The target is a DUF1476 domain-containing protein from the Rhizobium/Agrobacterium group: MTIYDEREKMAEQQYVMQIEKAFRVRARRDRLLANWMATLLGRDIERCLEEIIETDFSRGEEGILKKLEHDIGVLGLSDAHDLIREKMHKYLADAVREVEASIGQ

The starting binder is an antibody Fv: VH: EVQLVQSGAEVKKPGSSVKVSCKASGGSIKNMAISWVRQAPGQGLEWMGGIELFNGNANYAQKFQGRVTITADESTSTAYMELSSLRSEDTAVYYCARELYGGSDPGDSWGQGTLVTVSS VL: NFMLTQPHSVSESPGKTVTISCTRSSGSIKEFLFYWYQQRPGSAPTTVIYRGNERYSGVPDRFSGSIDSSSNSASLTISGLKTEDEADYYCQSVDLSLDIYVFGGGTKLTVL

Folding the sequences together gives this model.
């Protein structure tokens, strides 16, 4: 095995690890959002999670924002846009910390 | 029918610490957030802080910053509140309560309370 | 930080209607949820109104909550007063962005 073969193998492993981390972070963030919305709205958490995951897959970040704004509307809050954005950022940061902690121990 | 059951009453000396538990059972409790609220004799309710059980994220009232620690054990659905450097003014009934309650799981919204008496 | 102001006490006769106010000192009421709790002497509090205007399970329909954006306040209204309604009533507001909670000072309701 040559030095070049080892470098290429390491680069491929780093790339795969980065993709796996990003996927784990996104999945954890979506679950944190689902937990928050289910608690706030008194809904089933697994159903909320399914809806958020599907929205995330089909419409991305902007889709999640619009979905959550609509869902929270039953509470009569007239200024939910900034609240939802803040929670999406907070839970993304939380997810990064949790996934990094699980990898590094 | 969620139940919130707290640990028993405690008598403590000034300068010591107390750790009160709040066990949630029944219903769907993994998405629960728990508040800690105290009430000194003859006084009103005072929010101390809270925790989201599913992620362990805690927030504290400014008055208690540095003296209170709120933790959770997801595996047992139990929240804990620890208050350090106790003074006689900390004599109170300490309650746990469900935050952001949406009504999907009927039952207790408040625990029964834990009397903590701080005396020399 | 904000404060919630409640009248110290109110009294009214059985069968009548009472309204207990809860005024927020700062910030827009539109961004916050309000809760009402009842506490009878020697007992733990119980939830009466949550999320501004919804009654908790088992609470009679003579209890109602409302929000007034112009006065930045919430109100608990109890109609058809009964002697068992005699209790302390606390409002609470929550800042959903900061996850902080504030209680009002409480109102002692006397039913005479």
């Amino acid at each position: 095995m040559t030095i070049y073969d080892e470098r290429e193998k390491m680069a491929e492993q780093q790339y795969v690890m980065q993709i796996e981390k990003a996927f784990r972070v996104r999945a954890r963030r979506d679950r944190l959002l689902a937990n928050w919305m289910a608690t706030l709205l008194g809904r089933d958490i697994e159903r909320c999670l399914e809806e958020i995951i599907e929205t995330d897959f089909s419409r991305g970040e902007e889709g999640i924002l619009k979905k959550l704004e609509h869902d929270i509307g039953v509470l009569g809050l007239s200024d939910a846009h900034d609240l939802i954005r803040e929670k999406m950022h907070k839970y993304l940061a939380d997810a990064v910390r949790e996934v990094e902690a699980s990898i590094g121990q | 029918e969620v139940q919130l059951v707290q640990s028993g009453a405690e008598v403590k000396k000034p300068g010591s610490s107390v750790k009160v538990s709040c066990k949630a059972s029944g219903g769907s409790i993994k998405n629960m957030a728990i508040s800690w609220v105290r009430q000194a004799p003859g006084q009103g309710l005072e929010w101390m802080g809270g925790i989201e059980l599913f992620n362990g994220n805690a927030n504290y009232a400014q008055k208690f910053q540095g003296r209170v620690t709120i933790t959770a054990d997801e595996s047992t659905s139990t929240a804990y509140m620890e208050l350090s450097s106790l003074r006689s003014e900390d004599t109170a009934v300490y309650y746990c309560a469900r935050e952001l309650y949406g009504g999907s799981d009927p039952g207790d919204s408040w625990g029964q309370g834990t009397l903590v008496t701080v005396s020399s | 930080n904000f404060m919630l102001t409640q009248p110290h006490s109110v009294s009214e006769s059985p069968g009548k209607t009472v309204t207990i106010s809860c005024t927020r000192s700062s910030g827009s009421i539109k961004e916050f949820l309000f809760y009402w709790y009842q506490q009878r002497p020697g007992s733990a509090p119980t939830t009466v109104i949550y999320r501004g205007n919804e009654r908790y399970s088992g609470v009679p329909d003579r209890f109602s909550g409302s929000i007034d954006s112009s006065s930045n306040s919430a109100s608990l209204t109890i109609s058809g007063l009964k002697t068992e309604d005699e209790a302390d009533y606390y409002c609470q507001s929550v800042d959903l962005s900061l996850d902080i909670y504030v209680f009002g000072g409480g109102t002692k309701l006397t039913v005479l």

The site is largely helical. One target stretch runs from Arg28 through Leu32, Asn35, Thr39 and Leu40 to Ile45. Another passes from Leu75 through a loop bearing Asp79 into a helix presenting Leu83, Glu86, Lys87, Lys90 and Tyr91.

The complexes described here are computed models, and the binding outcomes are predictions drawn from them, not measurements. Binder residues are marked heavy or light, and all others belong to the target. Numbering is sequential along each chain. Each candidate builds on the running best, initially the starting binder.

Alanine in place of heavy Glu99 and serine in place of light Tyr101: keep or toss, binding-wise?

Result: Keep; predicted binding improves, and both changes carry forward. These CDR-H3 and CDR-L3 positions make no lasting target contact before or after, so contacts do not explain the gain.

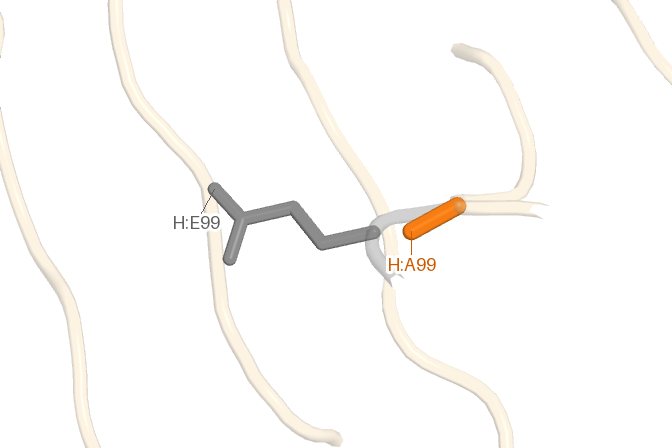
Alanine (orange) in place of heavy Glu99 (gray), with no target residue (blue in other close-ups) near enough to draw. Only one of the repeated predictions is pictured each time, with dashes for its possible hydrogen bonds; the text follows the consensus of the predictions, so the two can differ.

Can the candidate with aspartate in place of heavy Asn55 and asparagine in place of light Ser97 out-bind the running best?

Result: No, it is predicted to fall far short. Heavy Asn55 grazes Leu32 and Tyr91, while light Ser97 hydrogen-bonds to Glu86. The candidate cannot be placed reliably on the target, leaving its contacts and the responsible change unknown.

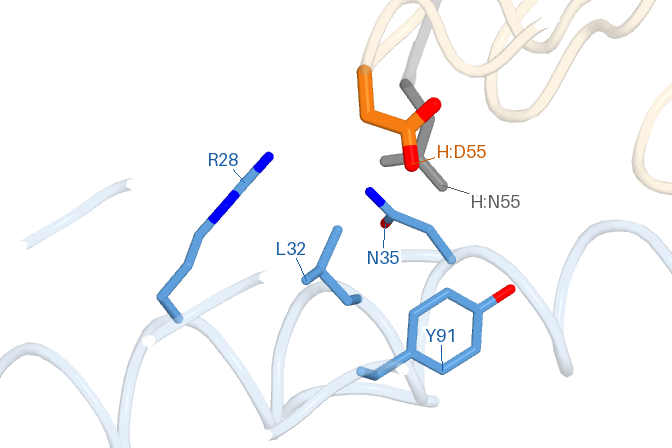
Aspartate in place of heavy Asn55, overlaid on the earlier pose near Arg28, Leu32, Asn35 and Tyr91.

Relative to the running best, does serine in place of heavy Asn57 make a tighter or a looser binder?

Result: Tighter, by prediction, and the change stays. In CDR-H2, asparagine only brushes Lys90, whereas serine hydrogen-bonds to it, perhaps because the shorter side chain positions its oxygen better. Heavy Asn55 also settles against Leu32 and heavy Gly102 gains a backbone hydrogen bond with Thr39, although light Leu33 leaves Leu77.

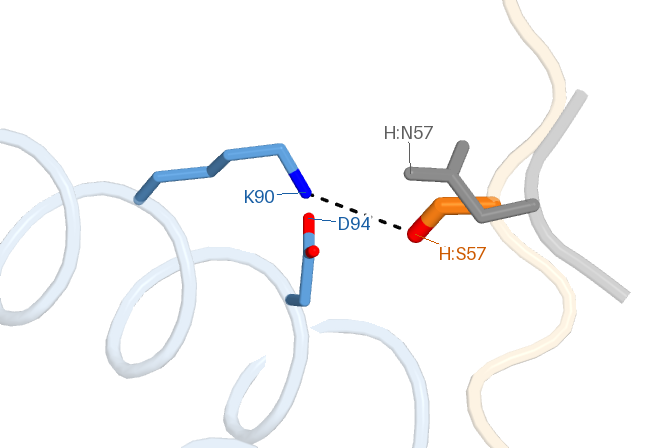
Serine in place of heavy Asn57, near Lys90 and Asp94.

Would phenylalanine in place of heavy Ile29 and valine in place of light Leu96 disrupt binding?

Result: Yes, modelled binding is severely disrupted. Light Leu96 in CDR-L3 rests against Leu40 and Leu83, its backbone hydrogen-bonded to Lys87. Valine instead meets Asp82 and Glu86 in a shifted pose that loses backbone bonds to Thr39 and Ser78. It may be too short for the hydrophobic patch, though the heavy change, which has no stable target contact, could also contribute.

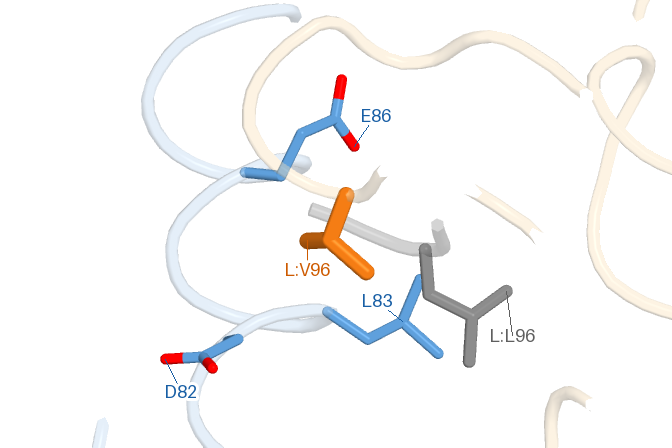
Valine in place of light Leu96 near Asp82, Leu83 and Glu86, with the old binder overlaid on the new pose.

Are threonine in place of heavy Met32, glutamine in place of light Lys30 and tryptophan in place of light Arg51 likely to make the binder stickier?

Result: No, it is predicted to be far less sticky. In the running best, heavy Met32 skims Thr39, light Lys30 shares a backbone hydrogen bond with Ser78, and light Arg51 bonds to the Leu40 backbone while lying against Leu75. No dependable complex emerges to show what replaces these contacts.

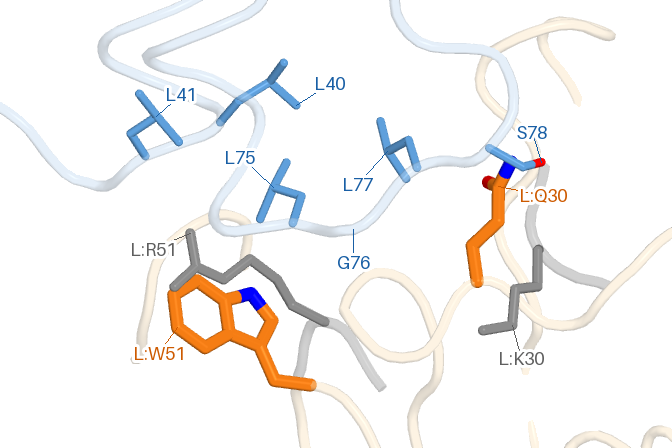
Tryptophan in place of light Arg51 and glutamine in place of light Lys30, near Leu40, Leu75 and Ser78.

What happens to binding with serine in place of heavy Asn31, aspartate in place of heavy Tyr101 and lysine in place of light Arg51?

Result: Predicted binding gets weaker. Serine loses asparagine's hydrogen bond to the Arg43 backbone and most contact with Ile45. Aspartate trades tyrosine's packing against Thr39 and Leu40 for a Trp36 hydrogen bond and a Lys87 salt bridge, while lysine preserves arginine's contacts. Heavy Gly102 loses its Thr39 bond, and the new polar links apparently cannot cover the losses.

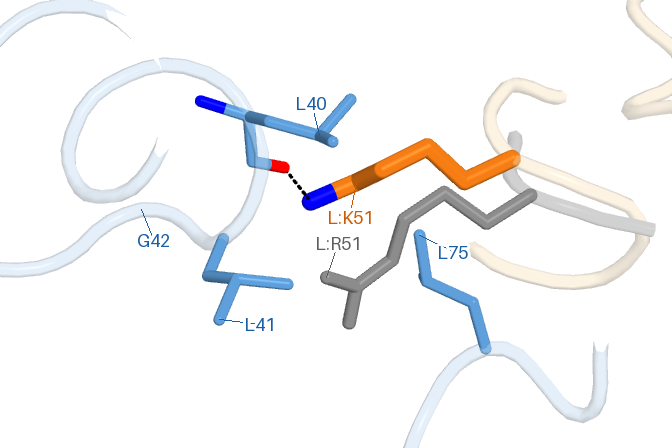
Lysine in place of light Arg51, near Leu40, Leu41, Gly42 and Leu75.

Arginine in place of heavy Glu52 and lysine in place of light Arg51: keep or toss?

Result: Toss; computed binding worsens greatly. Heavy Glu52 hydrogen-bonds to Tyr91 and light Arg51 to the Leu40 backbone, but the candidate has no trustworthy pose to compare. A positive charge near Lys87 and Lys90 plausibly causes repulsion, though that change is not tested alone.

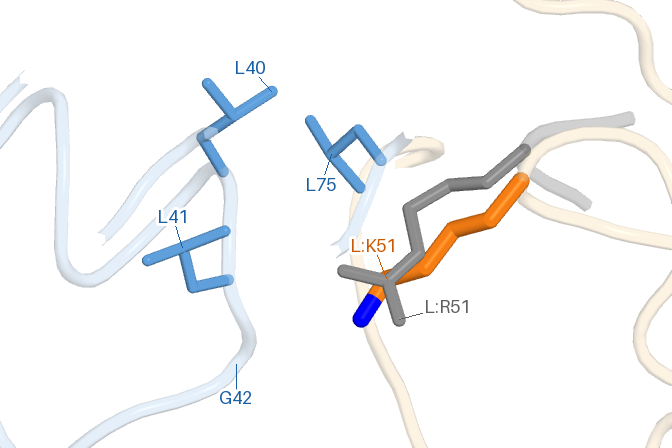
Lysine in place of light Arg51, beside Leu40, Leu41, Gly42 and Leu75.

Can the candidate with valine in place of heavy Leu53, leucine in place of heavy Phe54 and proline in place of heavy Ser104 out-bind the running best?

Result: Yes, in the model it can, and all three changes carry forward. Where phenylalanine leans on Asn35, leucine reaches both Leu32 and Asn35 and adds a backbone hydrogen bond to Arg28. Valine, like its predecessor, has no lasting contact, and proline gives up a faint touch on Gly42. Heavy Asn31 gains a backbone bond to Asn35, and heavy Tyr101 meets Gly42. Leucine may fit the helix more snugly, but the credit belongs to the set.

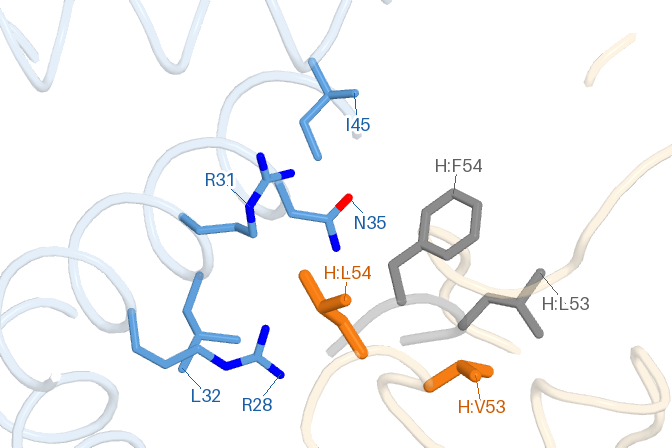
Leucine in place of heavy Phe54 and valine in place of heavy Leu53, near Arg28, Leu32, Asn35 and Ile45.

Compared with the running best, is the candidate with lysine in place of light Glu54 tighter or looser?

Result: Much looser, by prediction. Neither residue at this CDR-L2 position steadily contacts the target, yet the pose shifts. Heavy Asn55 gains hydrogen bonds to Leu32 and Asn35, while heavy Glu52 loses a salt bridge with Lys90 and heavy Leu54 its Arg28 bond. Local contacts do not explain the rearrangement.

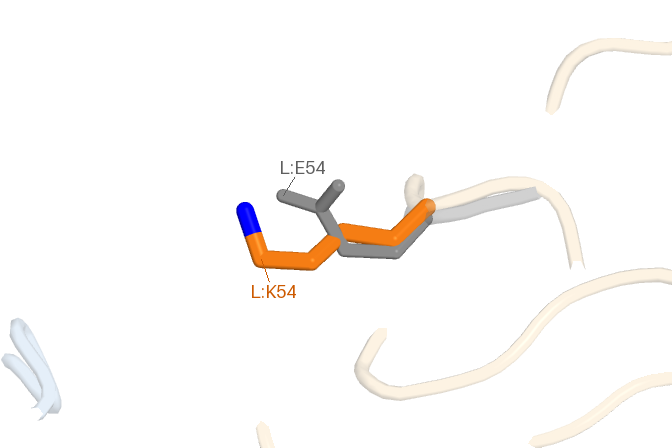
Lysine in place of light Glu54, with the old binder overlaid on the new pose and no target residue near enough to draw.

Would lysine in place of light Glu31 disrupt binding?

Result: No, predicted binding looks undisturbed, and the running best stands. The CDR-L1 glutamate sits against the similarly charged Asp79, and lysine turns this into a salt bridge. Surrounding water may screen both interactions, leaving little to gain.

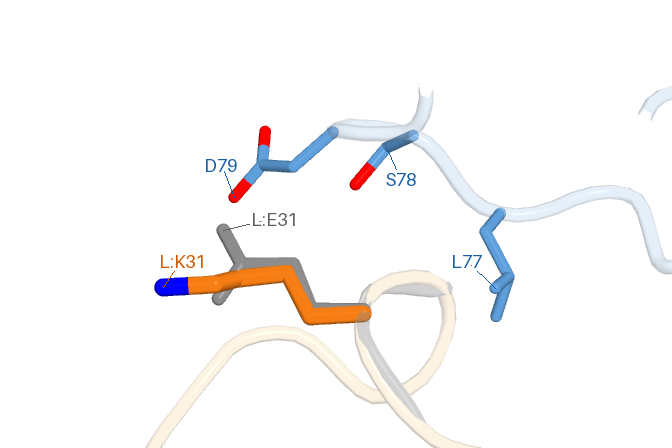
Lysine in place of light Glu31, near Leu77, Ser78 and Asp79.

Are phenylalanine in place of heavy Leu54, tyrosine in place of heavy Asn55 and asparagine in place of light Glu31 likely to make the binder stickier?

Result: No, it is expected to be much less sticky. Phenylalanine lies against Arg31 and Asn35, and tyrosine against Leu32 and Tyr91, but their predecessors' hydrogen bonds to Arg28 and Asp94 vanish. The light asparagine bonds to the Asp79 backbone. Heavy Glu52 loses its bonds to Lys90 and Tyr91, suggesting that two adjacent rings crowd CDR-H2.

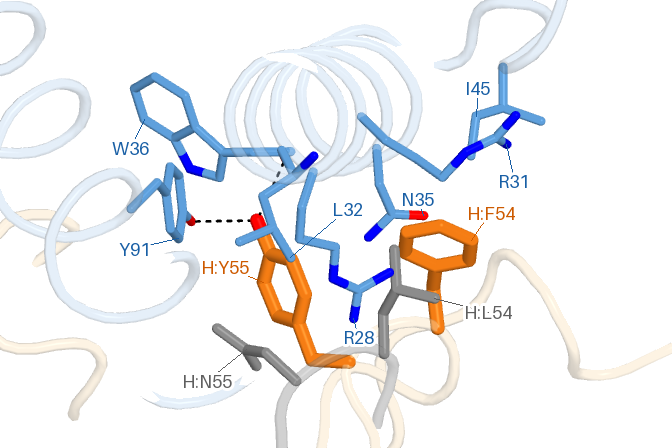
Tyrosine in place of heavy Asn55 and phenylalanine in place of heavy Leu54, near Arg31, Leu32, Asn35 and Tyr91.

What happens to binding if we go with tyrosine in place of light Leu96?

Result: Modelled binding gets far weaker. Tyrosine retains leucine's contacts with Leu40, Leu83 and Lys87, but the heavy chain loses backbone bonds to Asn35 and Thr39 and its packing against Gly42. The larger ring may fit only by nudging the other chain out of place.

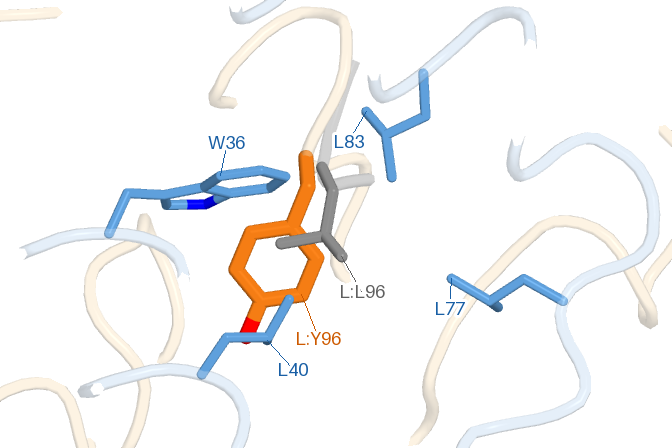
Tyrosine in place of light Leu96, near Trp36, Leu40, Leu77 and Leu83.

Glutamate in place of heavy Leu54: keep or toss, binding-wise?

Result: Toss; predicted binding worsens. Glutamate keeps leucine's contacts and adds a salt bridge with Arg28, while the backbone bond of heavy Asn31 moves from Asn35 to Thr39. Holding a charge against hydrophobic Leu32 may cost more than the bridge returns.

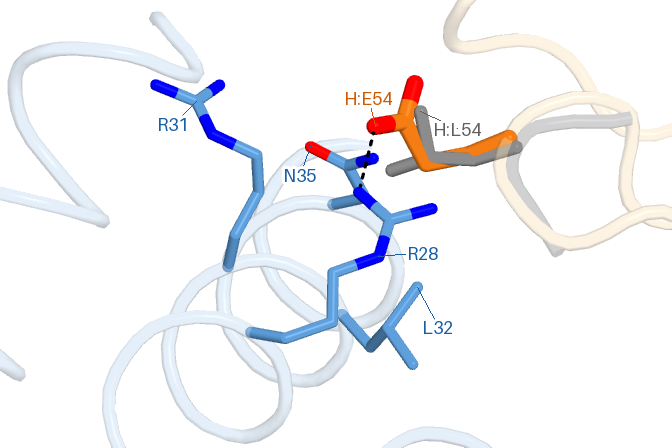
Glutamate in place of heavy Leu54, near Arg28, Arg31, Leu32 and Asn35.

Can the candidate with isoleucine in place of heavy Glu52, tryptophan in place of light Lys30 and tyrosine in place of light Ser97 out-bind the running best?

Result: No, its computed binding falls far short. Isoleucine cannot reproduce glutamate's bonds to Lys90 and Tyr91. Tryptophan exchanges the Ser78 backbone bond for contact with Leu77. Tyrosine rests on Leu83 and Glu86, hydrogen-bonding to the Leu83 backbone instead of Glu86. Bulk seems a poor substitute for the original polar links.

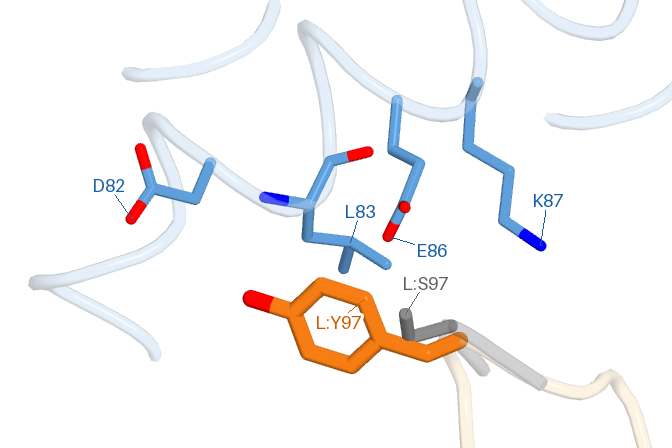
Tyrosine in place of light Ser97, near Asp82, Leu83, Glu86 and Lys87.

Relative to the running best, does threonine in place of light Ser97 give a tighter or a looser binder?

Result: Neither; predicted affinity roughly matches, and serine stays. Threonine loses the Glu86 hydrogen bond and only grazes Asp79, Leu83, Glu86 and Lys87, so that bond appears dispensable.

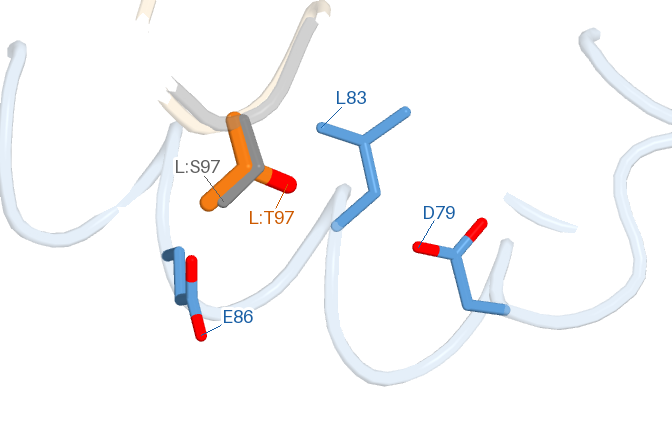
Threonine in place of light Ser97, near Asp79, Leu83 and Glu86.

Would valine in place of heavy Ala99 and arginine in place of heavy Leu100 disrupt binding?

Result: Yes, modelled binding suffers. Both CDR-H3 positions still brush Thr39, but leucine's faint contact with Leu40 disappears and heavy Tyr101 leaves Gly42. Extra bulk or charge may reshape the loop, though such slight contacts explain little.

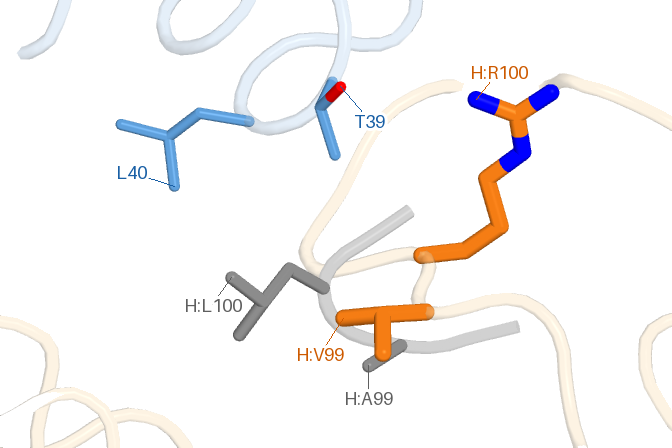
Arginine in place of heavy Leu100 and valine in place of heavy Ala99, near Thr39 and Leu40.

Is tryptophan in place of light Arg51, on its own, likely to make the binder stickier?

Result: No, it is predicted to be less sticky. Tryptophan keeps contact with Leu75 and adds Leu41 and Val74, but forfeits arginine's hydrogen bond to the Leu40 backbone. Heavy-chain bonds to Asn35 and Thr39 also go. A long, flexible hydrogen-bond donor seems to suit this spot better than a broad ring.

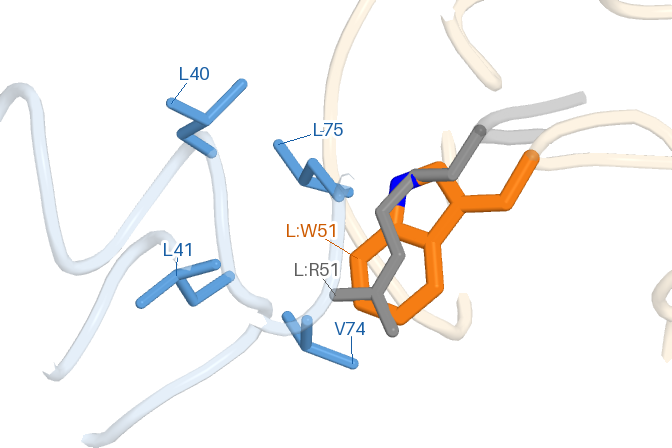
Tryptophan in place of light Arg51, near Leu40, Leu41, Val74 and Leu75.

The best design overall carries heavy Val53, heavy Leu54, heavy Ser57, heavy Ala99, heavy Pro104 and light Ser101. Its interface is confidently modelled, and it is predicted to bind far better than the start: VH: EVQLVQSGAEVKKPGSSVKVSCKASGGSIKNMAISWVRQAPGQGLEWMGGIEVLNGSANYAQKFQGRVTITADESTSTAYMELSSLRSEDTAVYYCARALYGGPDPGDSWGQGTLVTVSS VL: NFMLTQPHSVSESPGKTVTISCTRSSGSIKEFLFYWYQQRPGSAPTTVIYRGNERYSGVPDRFSGSIDSSSNSASLTISGLKTEDEADYYCQSVDLSLDISVFGGGTKLTVL

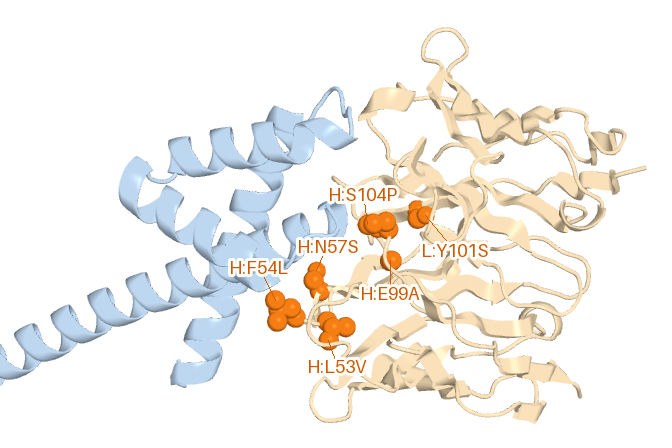
The whole complex, with the target pale blue, the binder pale orange and side chains that differ from the start as orange spheres.

What does this target want from a binder?

The predictions favor medium-sized hydrophobic side chains at two points: light Leu96 against Leu40 and Leu83, and heavy Leu54 against Leu32 and Asn35. Around them, they favor well-placed polar groups, with small heavy Ser57 at Lys90 and long light Arg51 at the Leu40 backbone. Acidic heavy Glu52 also appears valuable at Lys90 and Tyr91, though it is never changed alone. Backbone bonds from heavy Asn31, heavy Gly102 and light Lys30, and the untested salt bridge from light Asp99 to Lys87, round out the interface.

There is some freedom at light Glu31, which tolerates lysine, and light Ser97, which tolerates threonine. The predictions disfavor large rings in place of light Leu96 or light Arg51, an acid in place of heavy Leu54, and charge reversal at light Glu54. In these models, an added salt bridge or extra packing is no assurance of tighter binding, especially when the heavy chain's backbone bonds to Asn35 and Thr39 are disturbed.